The target is a bacterial DUF2442 domain-containing protein. Its site combines short helices, strands bearing acidic side chains, and an extended C-terminal tail rich in proline, valine and basic residues.

Target sequence: MNTANRPESRIKDVRVTEDTITANLVDGRTISVPLVWSWRLAEATPEQRANYEIIGDGQGVHWPDIDEDISAEGMLHGTPAPRPKRKPVVKAA

Starting minibinder, 64 residues: SIEFIFYLNGVNLSDENKEIIKRAALEYAKVGYFYFIDEKGITYRVFIDFYDGIMKLFIYRKNQ

All structures here are computed, and each change in binding reflects a model's assessment of that mutant's interface rather than a measurement.

## Mutant 1

Q: Does changing the binder's phenylalanine 34 to tryptophan, arginine 45 to methionine and tyrosine 51 to glutamine make it bind less well than the starting design?

A: Yes, predicted binding is weaker. Methionine cannot keep Arg45's salt bridge to target Asp69, but with no reliable model of the complex, any of the substitutions could be responsible.

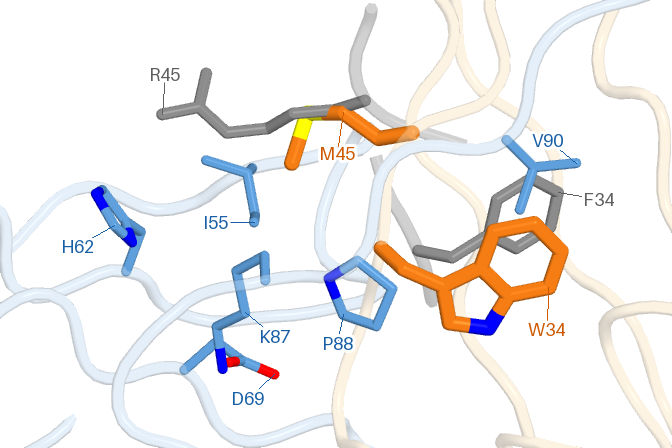
Arginine 45 to methionine and phenylalanine 34 to tryptophan, with old side chains gray, new ones orange, and target residues, including Asp69 and Pro88, blue. Only one of the repeated predictions is pictured each time, with dashes for its possible hydrogen bonds; the description keeps to bonds found in a majority of the models.

## Mutant 2

Q: True or false: glutamate 39 to leucine with aspartate 49 to glutamate would favor binding.

A: False; predicted binding falls sharply, and the binder's placement is uncertain. Glu39 touched target Ala92, while Asp49 paired with target Arg6 beside Glu73. A longer acid might worsen repulsion from that glutamate.

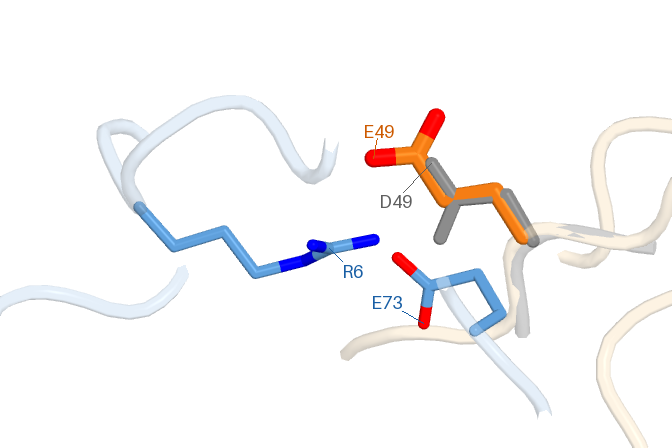
Aspartate 49 to glutamate, overlaid on the earlier pose, near target Arg6 and Glu73.

## Mutant 3

Q: Would you expect lysine 30 to leucine, phenylalanine 34 to tyrosine and phenylalanine 47 to methionine to loosen the binder's hold?

A: Yes, the modelled hold loosens. Phe34 lay against target Pro88 and Val90, and Phe47 against target Ile55 and its neighbors. No dependable pose emerges to explain the loss.

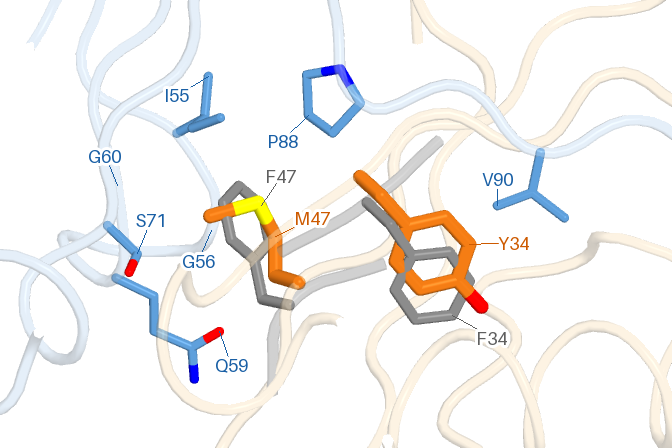
Phenylalanine 47 to methionine and phenylalanine 34 to tyrosine, near target Ile55, Pro88 and Val90.

## Mutant 4

Q: Does the mutant with arginine 45 to tyrosine and phenylalanine 58 to valine bind less well than the running best?

A: No, it is predicted to bind about as well. Tyr45 replaces the salt bridge to target Asp69 with a hydrogen bond, which may compensate, while the smaller Val58 scarcely reaches target Gln59. Neither substitution is kept.

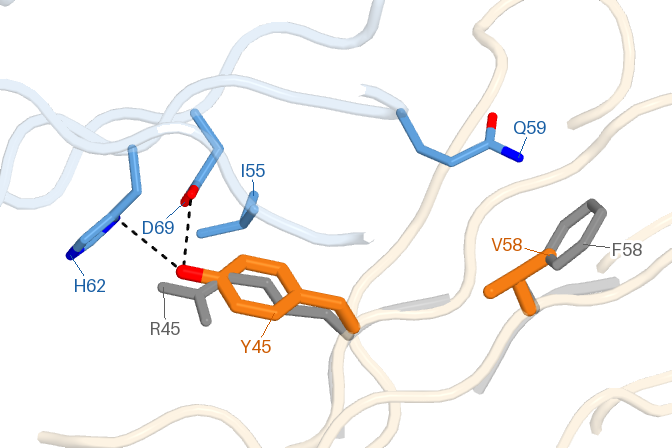
Arginine 45 to tyrosine and phenylalanine 58 to valine, near target Gln59 and Asp69.

## Mutant 5

Q: True or false: tyrosine 28 to isoleucine, aspartate 49 to glutamine and tyrosine 60 to serine would favor binding.

A: False; they are predicted to disfavor it. The geometry is unresolved, but neutral glutamine cannot form Asp49's salt bridge with target Arg6, and serine may be too short for Tyr60's hydrogen bond to target Gln59.

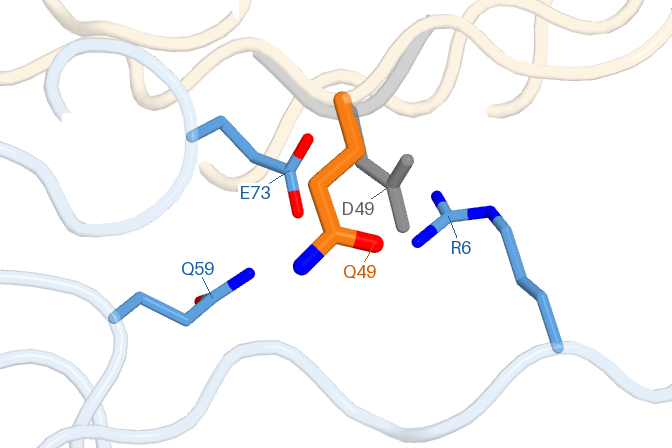
Aspartate 49 to glutamine, overlaid on the earlier pose, near target Arg6 and Glu73.

## Mutant 6

Q: Would you expect phenylalanine 34 to tryptophan and tyrosine 35 to phenylalanine to loosen the hold?

A: Yes, the predicted hold loosens, and the pose is doubtful. Both sit on the binder's second strand, which pairs with the target's tail. Losing Tyr35's hydrogen bond to target Asp69, or crowding the tail with tryptophan, could contribute.

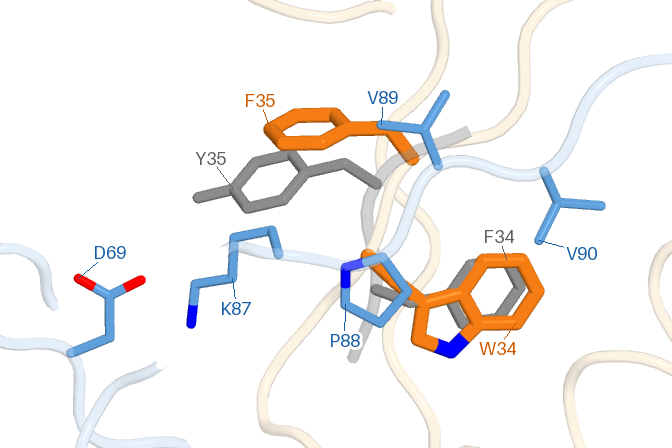
Tyrosine 35 to phenylalanine and phenylalanine 34 to tryptophan, near target Asp69, Pro88 and Val90.

## Mutant 7

Q: Does the mutant with isoleucine 20 to alanine, tyrosine 28 to lysine and arginine 45 to glutamate bind less well?

A: Yes, far less well in the prediction, which cannot place it reliably. Glu45 would probably repel target Asp69, and the helix substitutions may weaken packing against target Pro88, Val90 and Ala92.

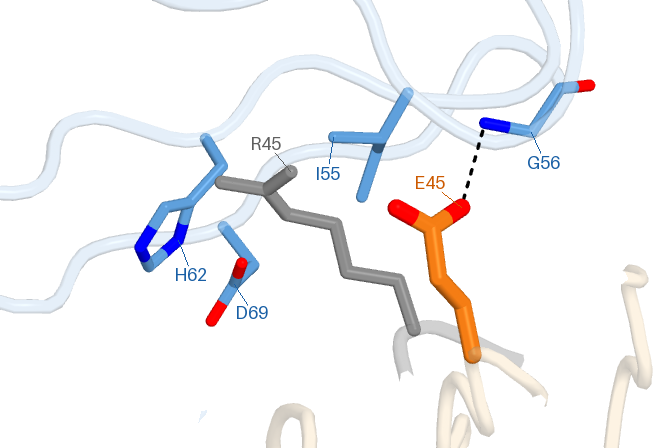
Arginine 45 to glutamate, near target His62 and Asp69.

## Mutant 8

Q: True or false: tyrosine 51 to leucine, aspartate 52 to threonine and phenylalanine 58 to histidine would favor binding.

A: False; computed binding is essentially unaffected. Leu51 and Thr52 preserve contact with the target's N-terminus, and His58 hydrogen-bonds to target Gln59, although binder Arg45 loses target His62. The starting design remains the running best.

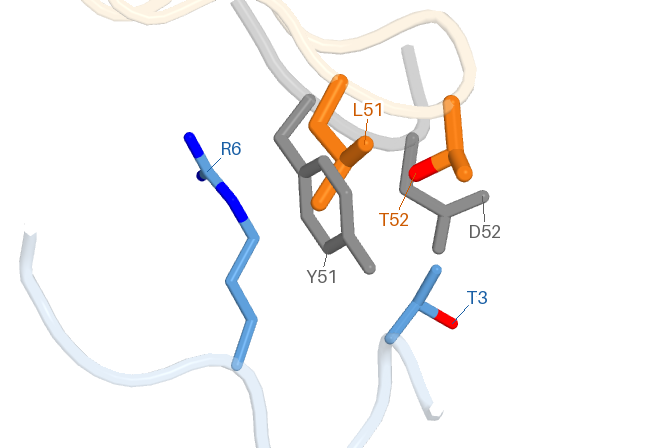
Tyrosine 51 to leucine and aspartate 52 to threonine, near target Thr3 and Arg6.

## Mutant 9

Q: Would you expect phenylalanine 34 to alanine and phenylalanine 47 to methionine to loosen the hold?

A: No, the predicted hold tightens, making this the running best. Ala34 retains target Pro88 but gives up Val90, while Met47 retains target Ile55 and Ser71. The binder shifts, gaining hydrogen bonds from Asn9 to target Gln59 and from Val31's backbone to target Arg83. Smaller side chains may let it settle differently.

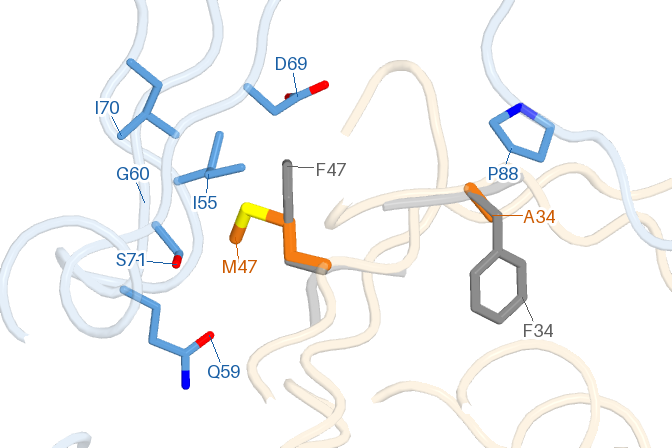
Phenylalanine 47 to methionine and phenylalanine 34 to alanine, with the old binder overlaid on the new pose, near target Ile55, Ser71 and Pro88.

## Mutant 10

Q: Does the mutant with asparagine 17 to histidine and tyrosine 60 to arginine bind less well than the new running best?

A: Yes, predicted binding is much weaker. Tyr60 touched target Ile55, Gly56 and Gln59, whereas Arg60 hydrogen-bonds to target His62. The recently gained bonds from binder Asn9 and Val31 disappear, perhaps adding to the cost. Position 17 remains peripheral.

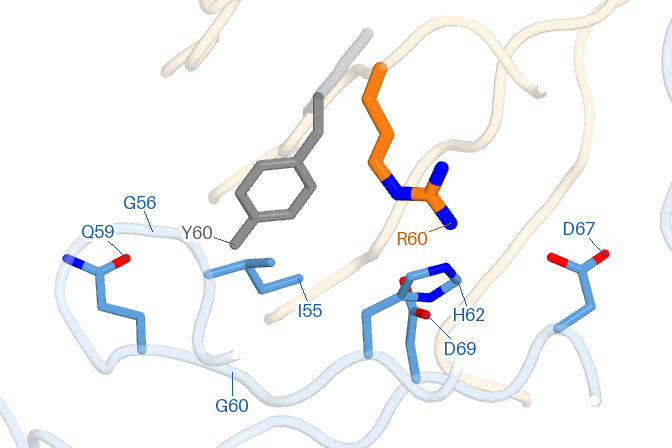
Tyrosine 60 to arginine, near target Ile55, Gln59 and His62.

## Mutant 11

Q: True or false: isoleucine 20 to arginine, glutamate 39 to valine and tyrosine 51 to tryptophan would favor binding.

A: False; they strongly disfavor modelled binding. Ile20 rested on target Ala92, and Tyr51 on target His77. Charged arginine may suit the nonpolar alanine poorly, though no trustworthy pose confirms this.

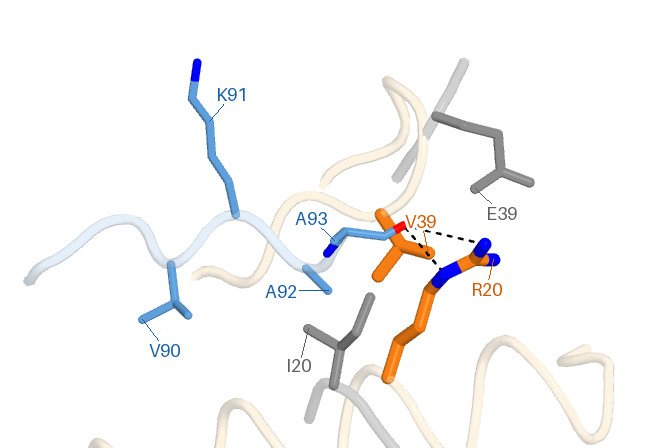
Isoleucine 20 to arginine and glutamate 39 to valine, near target Lys91 and Ala92.

## Mutant 12

Q: Would you expect tyrosine 7 to threonine, methionine 47 to glutamine and aspartate 49 to leucine to loosen the hold?

A: Yes, the computed hold loosens greatly, leaving the arrangement unclear. Polar glutamine may pack less well than Met47 against target Ile55, and leucine cannot reproduce Asp49's hydrogen bond to target His77.

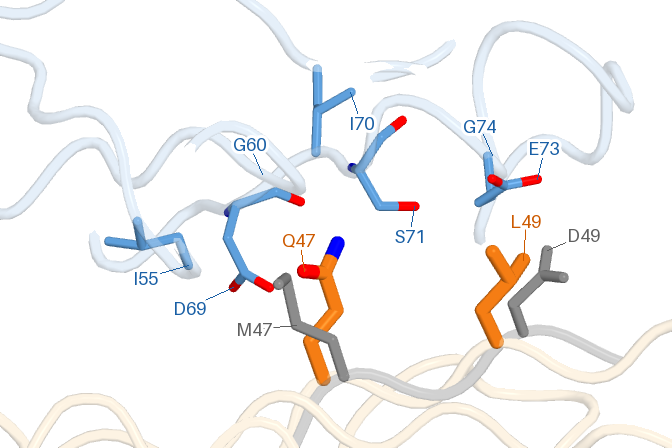
Methionine 47 to glutamine and aspartate 49 to leucine, near target Ile55, Ser71 and Glu73.

## Mutant 13

Q: Does the mutant with tyrosine 33 to alanine, tyrosine 35 to lysine and aspartate 38 to phenylalanine bind less well?

A: Yes, it is predicted to bind far less well, with no settled pose. The tyrosines packed against the tail and hydrogen-bonded to target Arg40, Asp67 and Glu68. Replacing them plausibly sacrifices both kinds of contact.

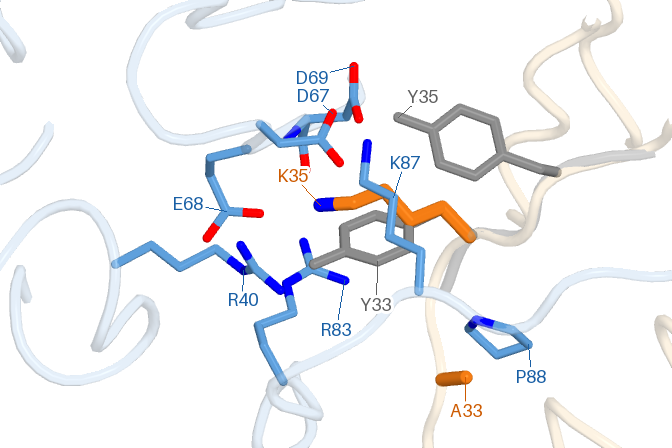
Tyrosine 35 to lysine and tyrosine 33 to alanine, overlaid on the earlier pose, near target Arg40, Asp67 and Lys87.

## Mutant 14

Q: True or false: asparagine 9 to leucine, phenylalanine 36 to lysine and isoleucine 37 to tryptophan would favor binding.

A: False; expected binding drops steeply. Phe36 and Ile37 covered target Val89 through Ala92, where added charge or bulk could disrupt strand pairing. Leucine also lacks the amide that bonded to target Gln59. The new contacts cannot be modelled reliably.

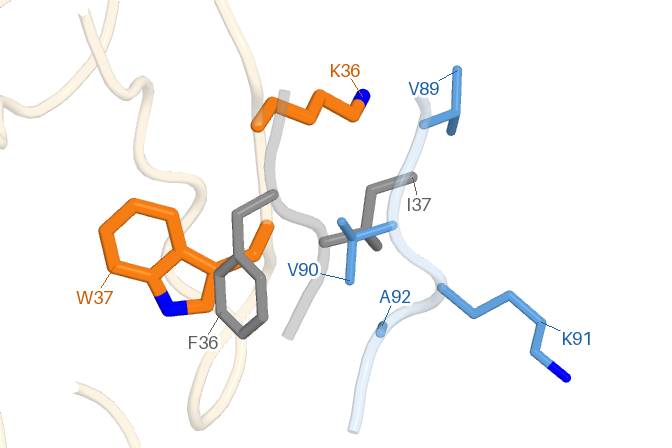
Isoleucine 37 to tryptophan and phenylalanine 36 to lysine, beside target Val89 through Ala92.

## Mutant 15

Q: Would you expect arginine 45 to lysine, phenylalanine 58 to arginine and tyrosine 60 to arginine to loosen the hold?

A: No, the modelled hold tightens, and all three are carried forward. Lys45 keeps the salt bridge to target Asp69 and adds a hydrogen bond to target Asp67's backbone. Arg60 forms salt bridges with both acids, while Arg58 only grazes the target. Arg60 lacked these bridges in mutant 10, so its value seems to depend on its neighbors.

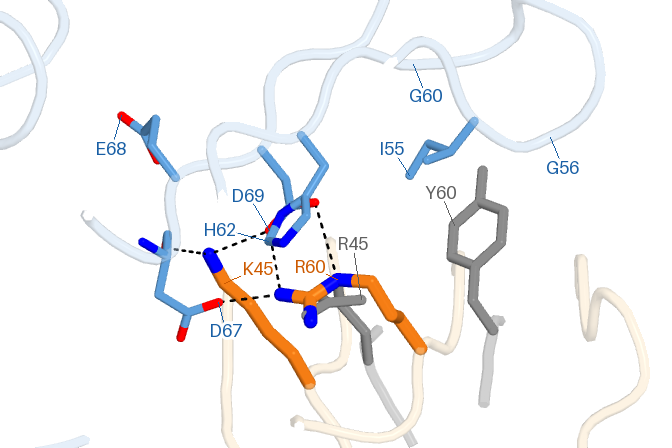
Arginine 45 to lysine and tyrosine 60 to arginine, near target His62, Asp67 and Asp69.

## Mutant 16

Q: Does the mutant with methionine 47 to arginine, arginine 58 to phenylalanine and arginine 60 to tyrosine bind less well?

A: Yes, computed binding is far weaker. Tyrosine cannot maintain Arg60's salt bridges to target Asp67 and Asp69, and Arg47 might crowd binder Lys45, though the pose is too uncertain to tell.

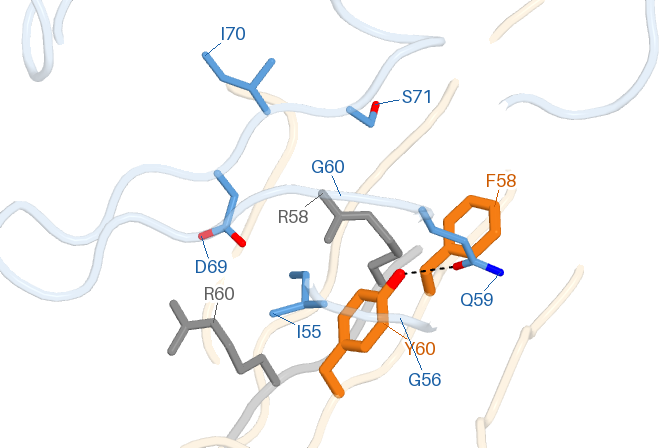
Arginine 60 to tyrosine and arginine 58 to phenylalanine, near target Gln59 and Asp69.

## Mutant 17

Q: True or false: lysine 30 to asparagine, phenylalanine 36 to tryptophan and glutamate 39 to arginine would favor binding.

A: False; predicted binding stays about level, and the running best stands. Trp36 covers target Val90 and Ala92 as phenylalanine did, while positions 30 and 39 only brush the target before and after.

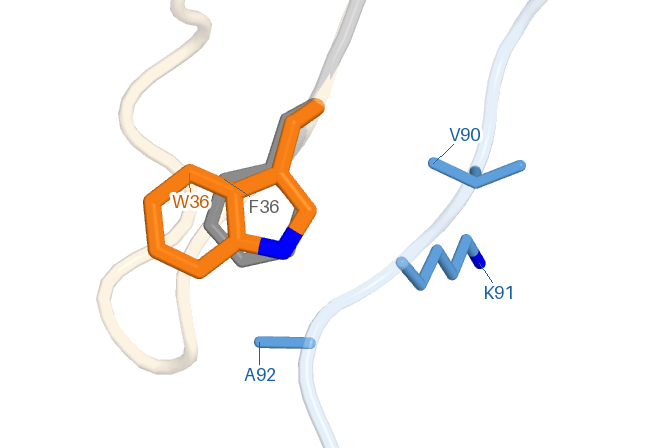
Phenylalanine 36 to tryptophan, near target Val90 and Ala92.

## Mutant 18

Q: Would you expect phenylalanine 36 to tryptophan, aspartate 52 to asparagine and arginine 60 to isoleucine to loosen the hold?

A: Yes, the predicted hold is much looser, with no clear docking. Trp36 was tolerated in mutant 17 and Asp52 had no stable target contact, so losing Arg60's salt bridges is the likeliest cause.

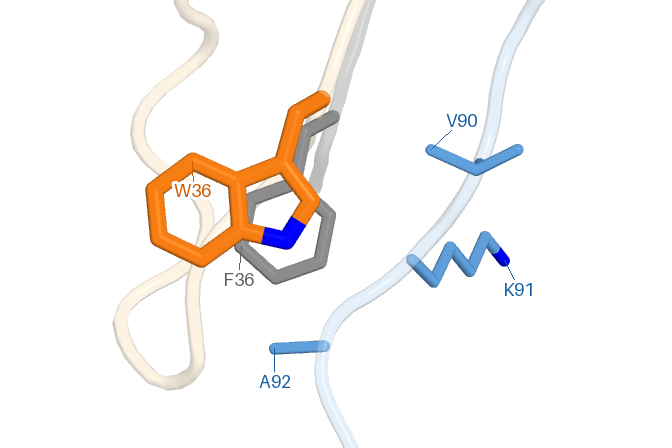
Phenylalanine 36 to tryptophan, beside target Val90, Lys91 and Ala92.

## Mutant 19

Q: Does the mutant with tyrosine 28 to tryptophan, alanine 34 to phenylalanine and glycine 53 to lysine bind less well?

A: No, it is predicted to bind better and is kept. Trp28 extends packing from target Pro88 to Arg86 and Lys87, Phe34 regains target Val90, and binder Glu27 pairs with target Arg86. Lys53 makes no lasting contact. Broader coverage of the tail may explain the gain, and phenylalanine's return cautions against crediting alanine alone in mutant 9.

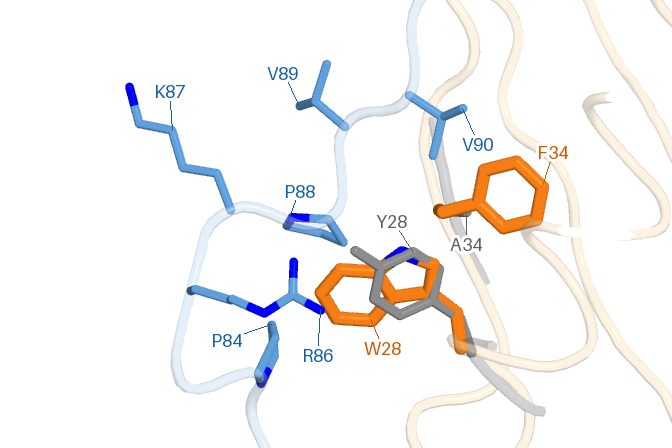
Tyrosine 28 to tryptophan and alanine 34 to phenylalanine, near target Arg86, Pro88 and Val90.

## What the target wants

Mutant 19 is the best design overall, predicted to bind far better than the start. It differs by Trp28, Lys45, Met47, Lys53, Arg58 and Arg60.

Final sequence: SIEFIFYLNGVNLSDENKEIIKRAALEWAKVGYFYFIDEKGITYKVMIDFYDKIMKLRIRRKNQ

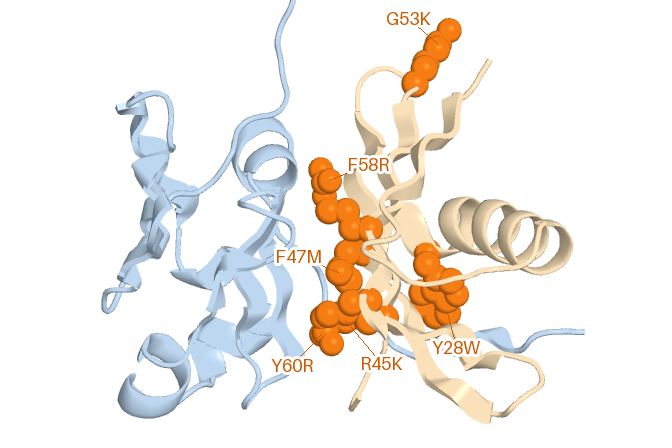
The final complex, with the target pale blue, the binder pale orange and side chains that differ from the start as orange spheres.

The predictions favor a binder strand whose backbone, at positions 35 and 37, pairs with target Pro88, Val90 and Ala92. Nonpolar side chains cover this tail: isoleucines at 20 and 37, and aromatic rings at 28, 34 and 36. Binder Tyr33 and Tyr35 add hydrogen bonds to target Arg40, with Tyr35 also reaching target Asp67.

Opposite target Asp67 and Asp69, the predictions favor positive charge from Lys45 and Arg60, introduced together with Arg58, which finally pairs with target Glu8. Flexible methionine at 47 and a short, hydrogen-bonding aspartate at 49 complete this face.

The predictions disfavor combinations that put charge on the tail-packing positions, remove the tyrosines at 33 and 35, make 45 acidic, replace Asp49, or remove Arg60 once its salt bridges form. Because every mutant combines substitutions, these preferences for individual positions remain inferences.